# Shaping an antibody interface against PhnG

A proline set within a helix marks this site on PhnG, a subunit of alpha-D-ribose 1-methylphosphonate 5-triphosphate synthase from Hyphomicrobiales. The starting antibody Fv gathers its CDR-H2 loop around it. Nothing here is measured: the structures and the effects of mutations are all computed predictions.

Target: MENEQAATAERSAWLGVMSRAHKGELEALANGIVSDVKFERLRAPHVGLVMVRGRAGGTGTVFNLGEMTIARASIRLSDGTVGHGYVQGRDKRKAEMVAIVDALLQQPDRREGILSMVIEPLRLKAEMRRLAVRQKAAATKVEFFTVARGEEFA

Starting design: VH: QVQLVQSGAEVKKPGASVKVSCKASGYDFETYWINWVRQAPRQGLEWMGMILPFVGYTRYAQKFKDRVTMTRDTSTSTVYMELSSLRSEDTAVYYCARGGKGNDYGHLEYWGQGTLVTVSS VL: DIVMTQTPLSLSVTPGQPASISCRSSESLLDSNGKNYLYWYLHKPGQPPQLLIYLGSNRASGVPDRFSGSGSGTDFTLKISRVEAEDVGVYYCMQGRYPRLTFGGGTKVEIK

The predicted pose of the binder on its target:
Amino acid sequence: MENEQAATAERSAWLGVMSRAHKGELEALANGIVSDVKFERLRAPHVGLVMVRGRAGGTGTVFNLGEMTIARASIRLSDGTVGHGYVQGRDKRKAEMVAIVDALLQQPDRREGILSMVIEPLRLKAEMRRLAVRQKAAATKVEFFTVARGEEFA
Amino acid sequence: QVQLVQSGAEVKKPGASVKVSCKASGYDFETYWINWVRQAPRQGLEWMGMILPFVGYTRYAQKFKDRVTMTRDTSTSTVYMELSSLRSEDTAVYYCARGGKGNDYGHLEYWGQGTLVTVSS
Amino acid sequence: DIVMTQTPLSLSVTPGQPASISCRSSESLLDSNGKNYLYWYLHKPGQPPQLLIYLGSNRASGVPDRFSGSGSGTDFTLKISRVEAEDVGVYYCMQGRYPRLTFGGGTKVEIK
Repeated sequence: MENEQAATAERSAWLGVMSRAHKGELEALANGIVSDVKFERLRAPHVGLVMVRGRAGGTGTVFNLGEMTIARASIRLSDGTVGHGYVQGRDKRKAEMVAIVDALLQQPDRREGILSMVIEPLRLKAEMRRLAVRQKAAATKVEFFTVARGEEFA
Repeated sequence: QVQLVQSGAEVKKPGASVKVSCKASGYDFETYWINWVRQAPRQGLEWMGMILPFVGYTRYAQKFKDRVTMTRDTSTSTVYMELSSLRSEDTAVYYCARGGKGNDYGHLEYWGQGTLVTVSS
Repeated sequence: DIVMTQTPLSLSVTPGQPASISCRSSESLLDSNGKNYLYWYLHKPGQPPQLLIYLGSNRASGVPDRFSGSGSGTDFTLKISRVEAEDVGVYYCMQGRYPRLTFGGGTKVEIK
């Protein structure tokens, strides 16, 4: 039970990292991995609408906030592993790349390499952008953390 | 076309630090790992670590993790390797090498010319 | 960390004769897509290391076809069908499956 919840949380985390990554950054880090991979499309990448819902006060009634455009893709690797990509907006190519990387991350022998070479760098880049925005909004000086400069991550 | 040009030879005393530079050109600097490999006299090749210039993310060999720091300057397309608390056994030729993309990061096809670091009292 | 073990430690070879170098990994280097993350390098005195073989069996650009790599999983071999004077140096296998890359101990090849 804890292992299943941890695996689901880990997958949700890498999907989120890739969804929030800039397309050019994702392509630069993942393109070499994706281009070597044989896969079939379970459905063609497409753009659709989803309902966005909210909850008043965290405990209140769920209500519809509106509709959001998403690009979606689903693929299957030659070993049968299925990957999904969901990205806000209309970028079908990004959605498909996310789907392929998601499927590869589910292969145990590929997971550590892709986490360390693609996902973690993208996560750190997003963190750096988030911290820079907060520091501009909050203060007259900007400090960049040394975590992103030459530190080892275990 | 792809070039890695390293800083010149250095002579240091035990206990000092050394910082070797590796200037890259001819490719997309930020998205390829740069590896550091050394060879001491009468020893084999020894991988020290690597840096992804994209965010300065590093991976270090266990042997060096407490003494090595790798950094980069994206404005000059240069990576740096700093080794502290030098000992005589750190006398070696230090190489930078560009890794491959994706999972092929052990594909070290392009190497710098090497930098001799001599540690003597 | 993955330990890479090379044998022999040295070879003395008559020019024109074959040479064979063995490399063993403490863990499998084969992934689920059939790729072996095993690399061979030649280090000649006064020069940077040179990539010979990548992903187990592929020759790097400019490497003569007398060099061949074979093997899978934990056991790999580099063969030189006819050793030439320019092939003198120390040969290293290296694993690239996991980010803490590790070299074998090296095999010195000399001309007899």

Numbering runs sequentially along each chain, not by an antibody scheme. Antibody residues are marked VH or VL, and all others belong to the target. Each mutant is made from, and compared with, the best design so far.

## 1. VH T58→R / VL S32→R

What happens when arginines enter CDR-H2 and CDR-L1 together?

Predicted binding is reduced, and the starting design stays. VL S32 hydrogen-bonds to target D109, including through the backbone, whereas VH T58 has no lasting contact. Disturbing the serine is the likelier cause, but the mutant cannot be placed reliably on the target.

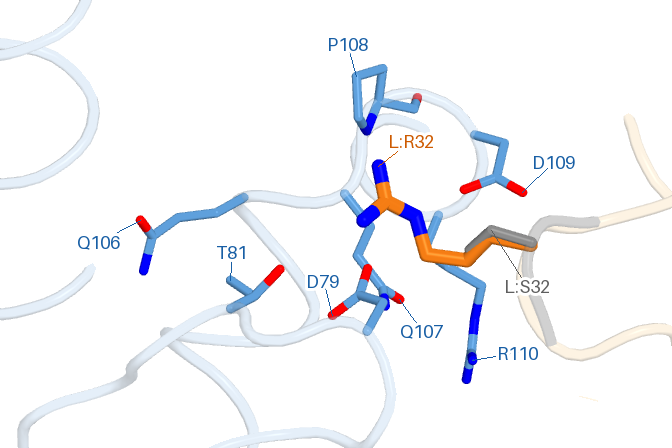
VL S32→R overlaid on the earlier pose, with the old side chain gray, the new one orange, and target residues including Q107, D109 and R110 blue. Only one of the repeated predictions is pictured each time, with dashes for its possible hydrogen bonds; the description keeps to bonds found in a majority of the models.

## 2. VL S32→P

How does proline fare in place of that serine?

The modelled interface deteriorates, leaving no dependable pose. Proline has neither a hydroxyl nor a backbone NH, and it restricts the loop's shape, so it probably cannot reproduce the hydrogen bonds to target D109.

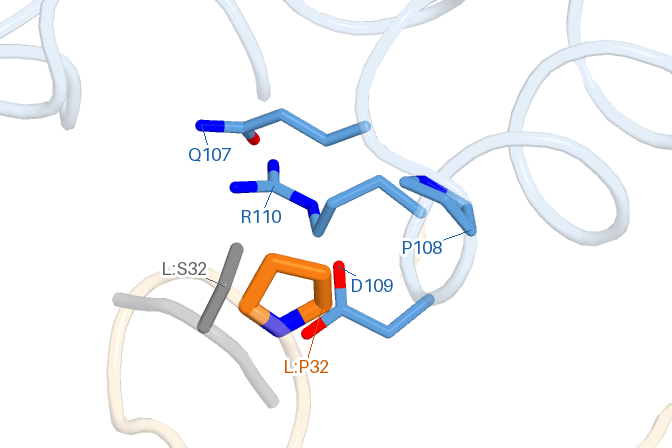
VL S32→P overlaid on the earlier pose, near target P108, D109 and R110.

## 3. VL D31→L

What follows when leucine replaces the aspartate next door?

Predicted binding is greatly improved, and this becomes the best design so far. VL D31 forms a salt bridge with target R110 but also lies close to the negatively charged D109. Leucine, similarly branched but neutral, rests against both. Relief from repulsion, along with nonpolar contact, seems to outweigh the lost salt bridge.

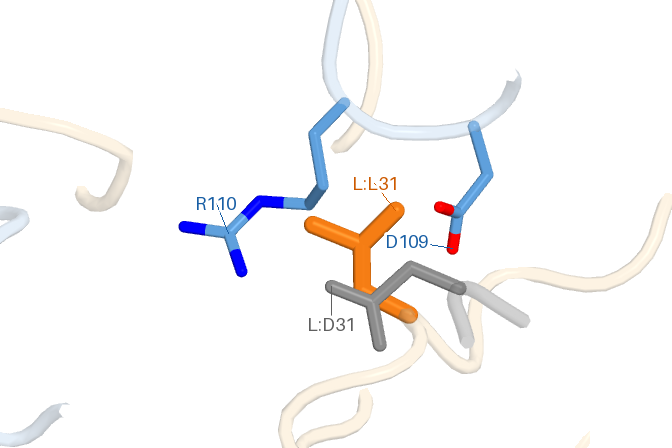
VL D31→L beside target D109 and R110.

## 4. VH Y57→R / VH N103→W

What do an arginine in CDR-H2 and a tryptophan in CDR-H3 do?

They reduce predicted binding, and neither is kept. VH Y57 lies against target E120, P121 and L124; arginine gives up L124 and hydrogen-bonds to the S116 backbone. VH N103 touches target I33, while tryptophan also reaches R110 and I114. Further contacts appear with A28 and R110, so a busier interface need not be a better one. Either mutation could be responsible.

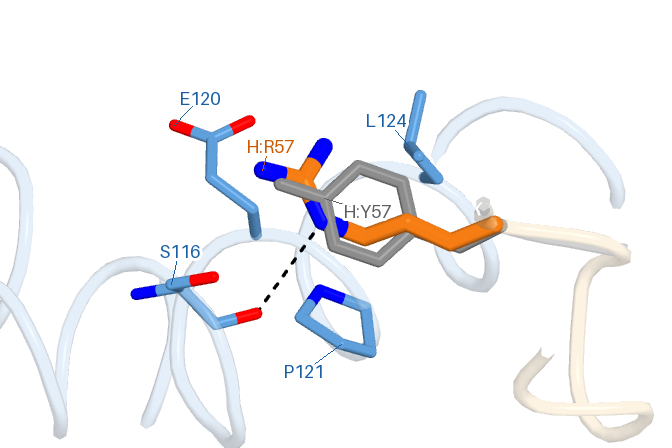
VH Y57→R with target S116, E120, P121 and L124.

## 5. VH V55→N / VH K101→V

What if CDR-H2 gains a polar residue while CDR-H3 loses a charge?

The modelled interface deteriorates sharply, and the antibody's placement becomes uncertain. VH V55 nestles among target P121, L124, K125 and M128, while VH K101 has no consistent partner. An amide may suit that largely nonpolar patch poorly, although an indirect effect of losing the lysine is also possible.

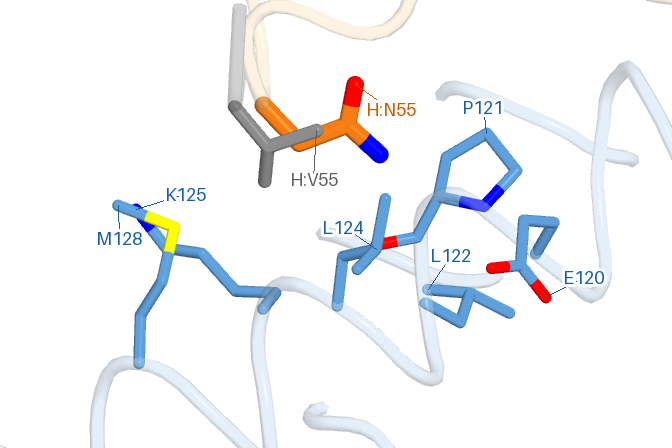
VH V55→N overlaid on the earlier pose, among target P121, L124, K125 and M128.

## 6. VH V55→A / VL Y98→R

How does the design respond to trimming that valine and adding an arginine to CDR-L3?

Predicted binding is improved, and both mutations carry forward. Alanine lets go of target M128 but keeps P121, L124 and K125. VL Y98 has no stable contact, whereas arginine forms a salt bridge with target E112. In addition, VH F54 gains a backbone hydrogen bond to K125, and VL P99 settles against E112 and S116. The credit cannot be assigned to either mutation alone.

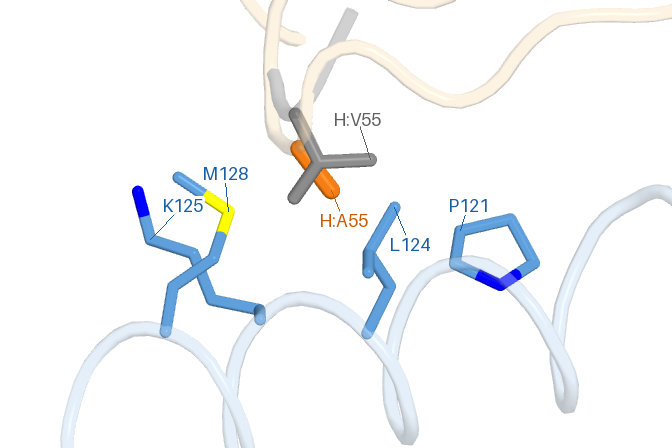
VH V55→A with target P121, L124, K125 and M128.

## 7. VH F54→D

What comes of exchanging an aromatic ring for an acid near target K125?

A large reduction in predicted binding follows. VH F54 spans target E25, L29, P121, L122 and K125. Aspartate retains only K125, with which it forms a salt bridge, and VL S32 loses a hydrogen bond to D109. The charge pair apparently cannot replace a ring packed across neighbouring helices.

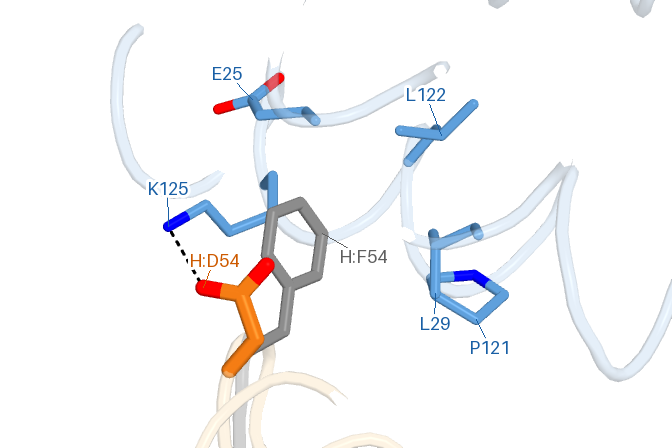
VH F54→D among target E25, L29, P121, L122 and K125.

## 8. VL L31→Y

How does tyrosine compare with the leucine in CDR-L1?

With tyrosine, the modelled interface deteriorates markedly. In the best design so far, VL L31 leans on target R110. Tyrosine touches both D109 and R110, and VL R97 gains a salt bridge to D109. However, VL S32 loses a hydrogen bond to D109, and VL P99 leaves E112 and S116. The bulkier ring may shift how VL sits.

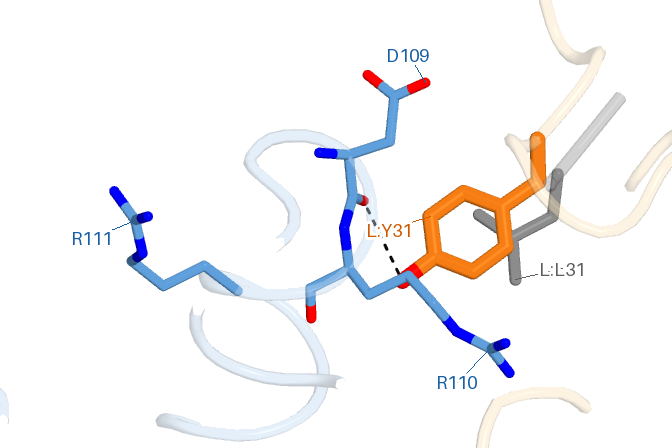
VL L31→Y near target D109, R110 and R111.

## 9. VH A55→L / VH G102→R / VL S32→D

What happens when three small residues become larger?

Predicted binding is strongly reduced, and no trustworthy pose emerges. Beforehand, VH A55 contacts target P121, L124 and K125, VH G102 grazes G32, I33 and M117, and VL S32 bonds to D109. An acid beside D109 could be repelled, and either VH mutation could crowd the site, but these effects cannot be separated.

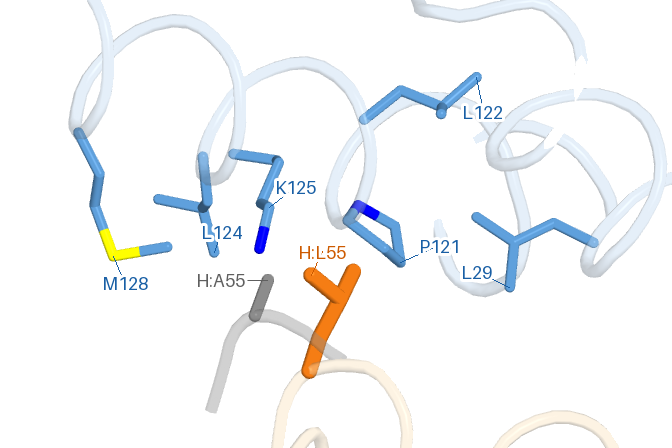
VH A55→L with target P121, L124, K125 and M128.

## 10. VH Y57→R / VL S32→G / VL R97→E

Where do two charge changes and a glycine take the design?

The modelled interface deteriorates severely, with no settled arrangement to inspect. The mutations remove the VH Y57 ring from target S116, E120, P121 and L124, and the VL S32 hydroxyl from beside D109. They also put an acid where VL R97 brushes D109. Each is a plausible contributor.

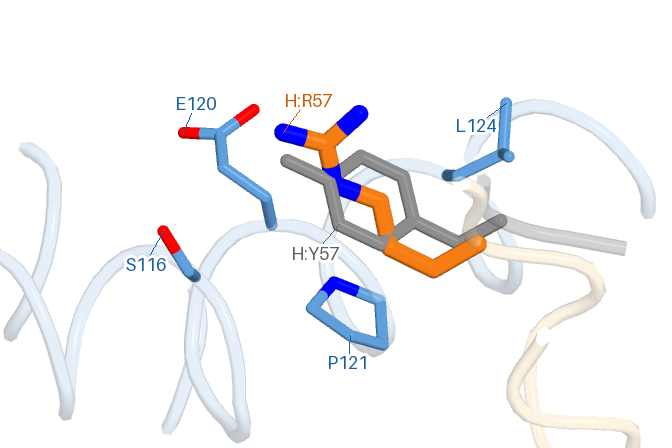
VH Y57→R overlaid on the earlier pose, along target S116, E120, P121 and L124.

## 11. VL N33→P

What does proline do one step further along CDR-L1?

It greatly reduces predicted binding. Asparagine and proline both merely skim target R110, so local contacts do not explain the result. VL P99 does lose contact with E112 and S116, suggesting that a constrained backbone in one loop can unsettle another.

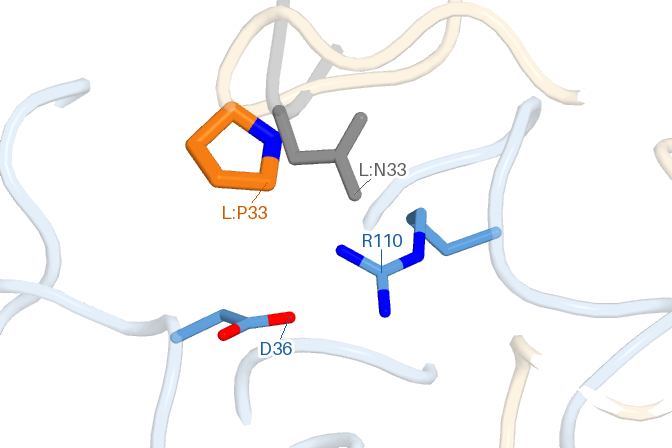
VL N33→P with target D36 and R110.

## 12. VL P99→Y

What if the CDR-L3 proline becomes tyrosine?

Predicted binding is essentially unchanged, and the mutation is not kept. VL P99 meets target E112 and S116, while tyrosine meets only S116. This position appears to tolerate quite different shapes.

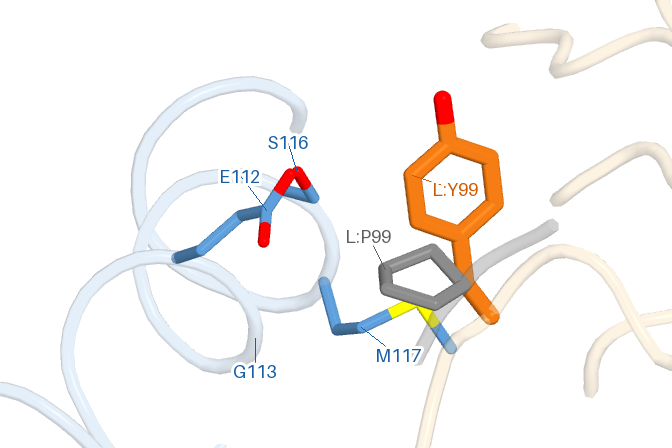
VL P99→Y beside target E112, G113, S116 and M117.

## 13. VH W33→T / VH N103→L / VL P99→L

How do a threonine in CDR-H1 and a leucine in each third CDR fare together?

The modelled interface improves, and all three join the best design so far. VH N103 only grazes target I33 and R110, whereas leucine fits against I33, R110, G113 and I114, a largely nonpolar surface. VH T33 preserves the tryptophan's contact with M117. VL L99 trades the proline's packing for a light touch on S116 and M117.

Elsewhere, VL N33 replaces VL L31 against R110, VL R97 meets D109 and hydrogen-bonds to its backbone, and VH F54 loses its backbone bond to K125. With so much rearranged, no single mutation can claim the gain.

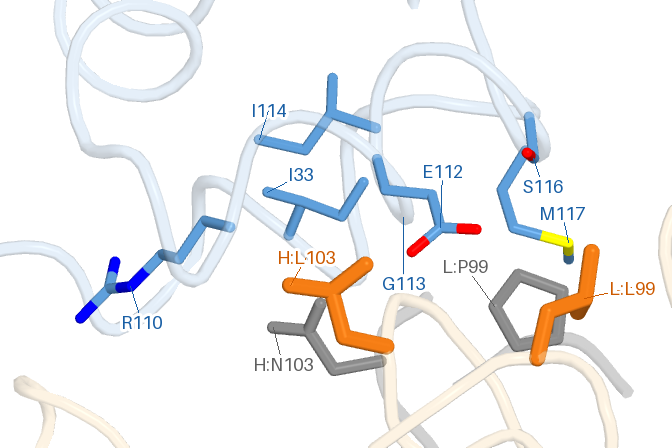
VH N103→L / VL P99→L with target I33, R110, G113, I114, S116 and M117.

## 14. VH E30→D / VH L103→D

What is the effect of aspartates in CDR-H1 and CDR-H3?

Predicted binding stays about level, so neither is adopted. VH position 30 makes no sustained contact either way. VH D103 exchanges the leucine's packing for a salt bridge with target R110, while VL L99 closes on M117 and VL R97 stops packing against D109. Here, charge pairing may roughly compensate for lost nonpolar contact.

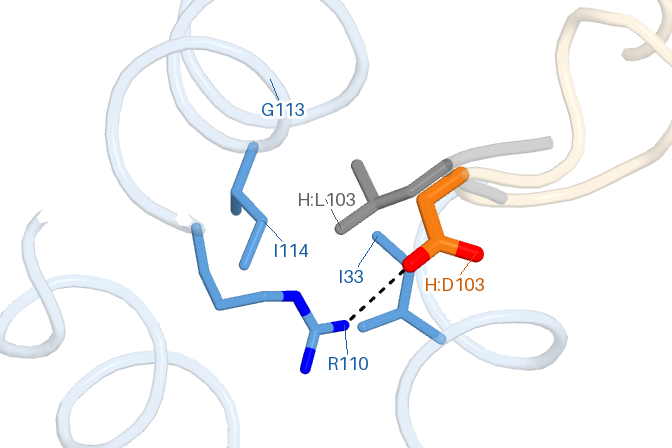
VH L103→D among target I33, R110, G113 and I114.

## 15. VL R97→K

How does one basic side chain compare with another?

The swap leaves predicted binding practically unchanged. VL R97 touches target D109 and hydrogen-bonds to its backbone, whereas lysine makes no persistent contact. Those interactions seem to contribute little, though the arginine stays.

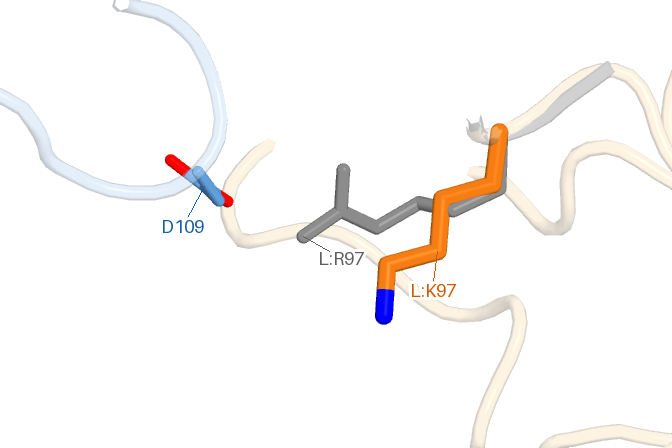
VL R97→K near target D109.

## 16. VH F54→W / VH L103→D / VH Y105→F

What results when two aromatic swaps accompany the CDR-H3 aspartate?

Predicted binding is reduced. VH W54 gains target A28 and a backbone hydrogen bond to K125, but no longer packs against L122 or K125. VH D103 again pairs with R110, and VH F105 only skims G113 and M117, where tyrosine rests firmly on M117. VH A55 also loses K125, and VL R97 loses D109. Since mutant 14 tolerates the aspartate, the aromatic swaps are the likelier causes.

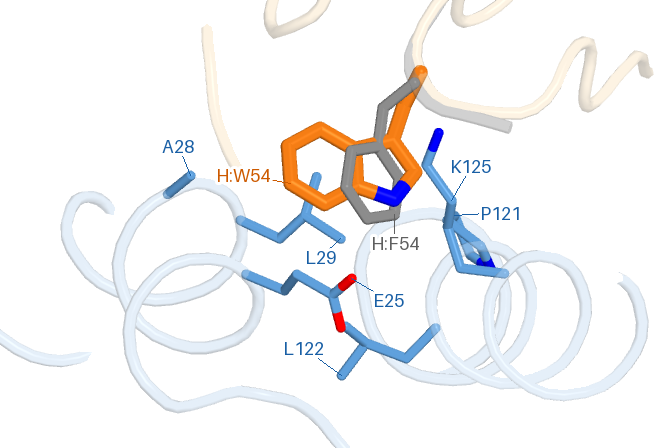
VH F54→W among target E25, A28, L29, P121, L122 and K125.

## The best design and what the target favors

Mutant 13 is the best overall, with predicted binding greatly improved over the start. It carries VH W33→T / VH V55→A / VH N103→L / VL D31→L / VL Y98→R / VL P99→L.

Final design: VH: QVQLVQSGAEVKKPGASVKVSCKASGYDFETYTINWVRQAPRQGLEWMGMILPFAGYTRYAQKFKDRVTMTRDTSTSTVYMELSSLRSEDTAVYYCARGGKGLDYGHLEYWGQGTLVTVSS VL: DIVMTQTPLSLSVTPGQPASISCRSSESLLLSNGKNYLYWYLHKPGQPPQLLIYLGSNRASGVPDRFSGSGSGTDFTLKISRVEAEDVGVYYCMQGRRLRLTFGGGTKVEIK

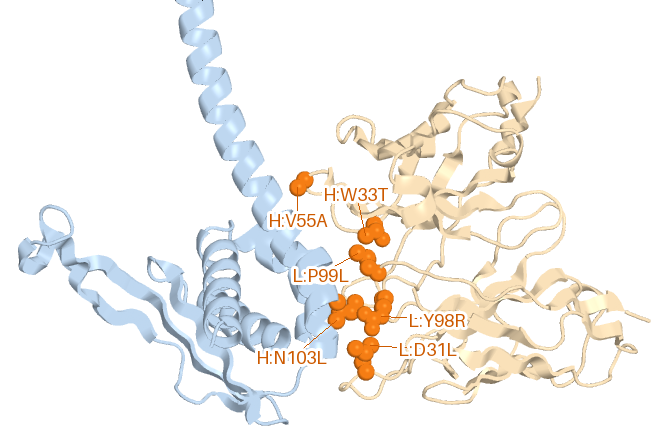
The final complex, with the target pale blue, the antibody pale orange, and side chains that differ from the start as orange spheres.

Around target P121, the predictions favor a mostly nonpolar CDR-H2: leucine at VH 52, phenylalanine at VH 54, a small residue such as alanine at VH 55, and tyrosine at VH 57. Only the phenylalanine is tested in isolation. Nearby, VH T33 and VH Y105 cover target M117, while VH 103 appears to accept either leucine against I33 and I114 or aspartate paired with R110.

Around target D109, they favor a neutral, medium-sized side chain at VL 31 and a hydrogen-bonding serine at VL 32, with VL K35 pairing with target D36. VL 97 and VL 99 allow more latitude.

The predictions argue against an acid at VH 54, an acid or bulky ring at VL 31, and proline at VL 32 or VL 33. On this target, a salt bridge is best judged alongside the packing it replaces and the other charges it approaches.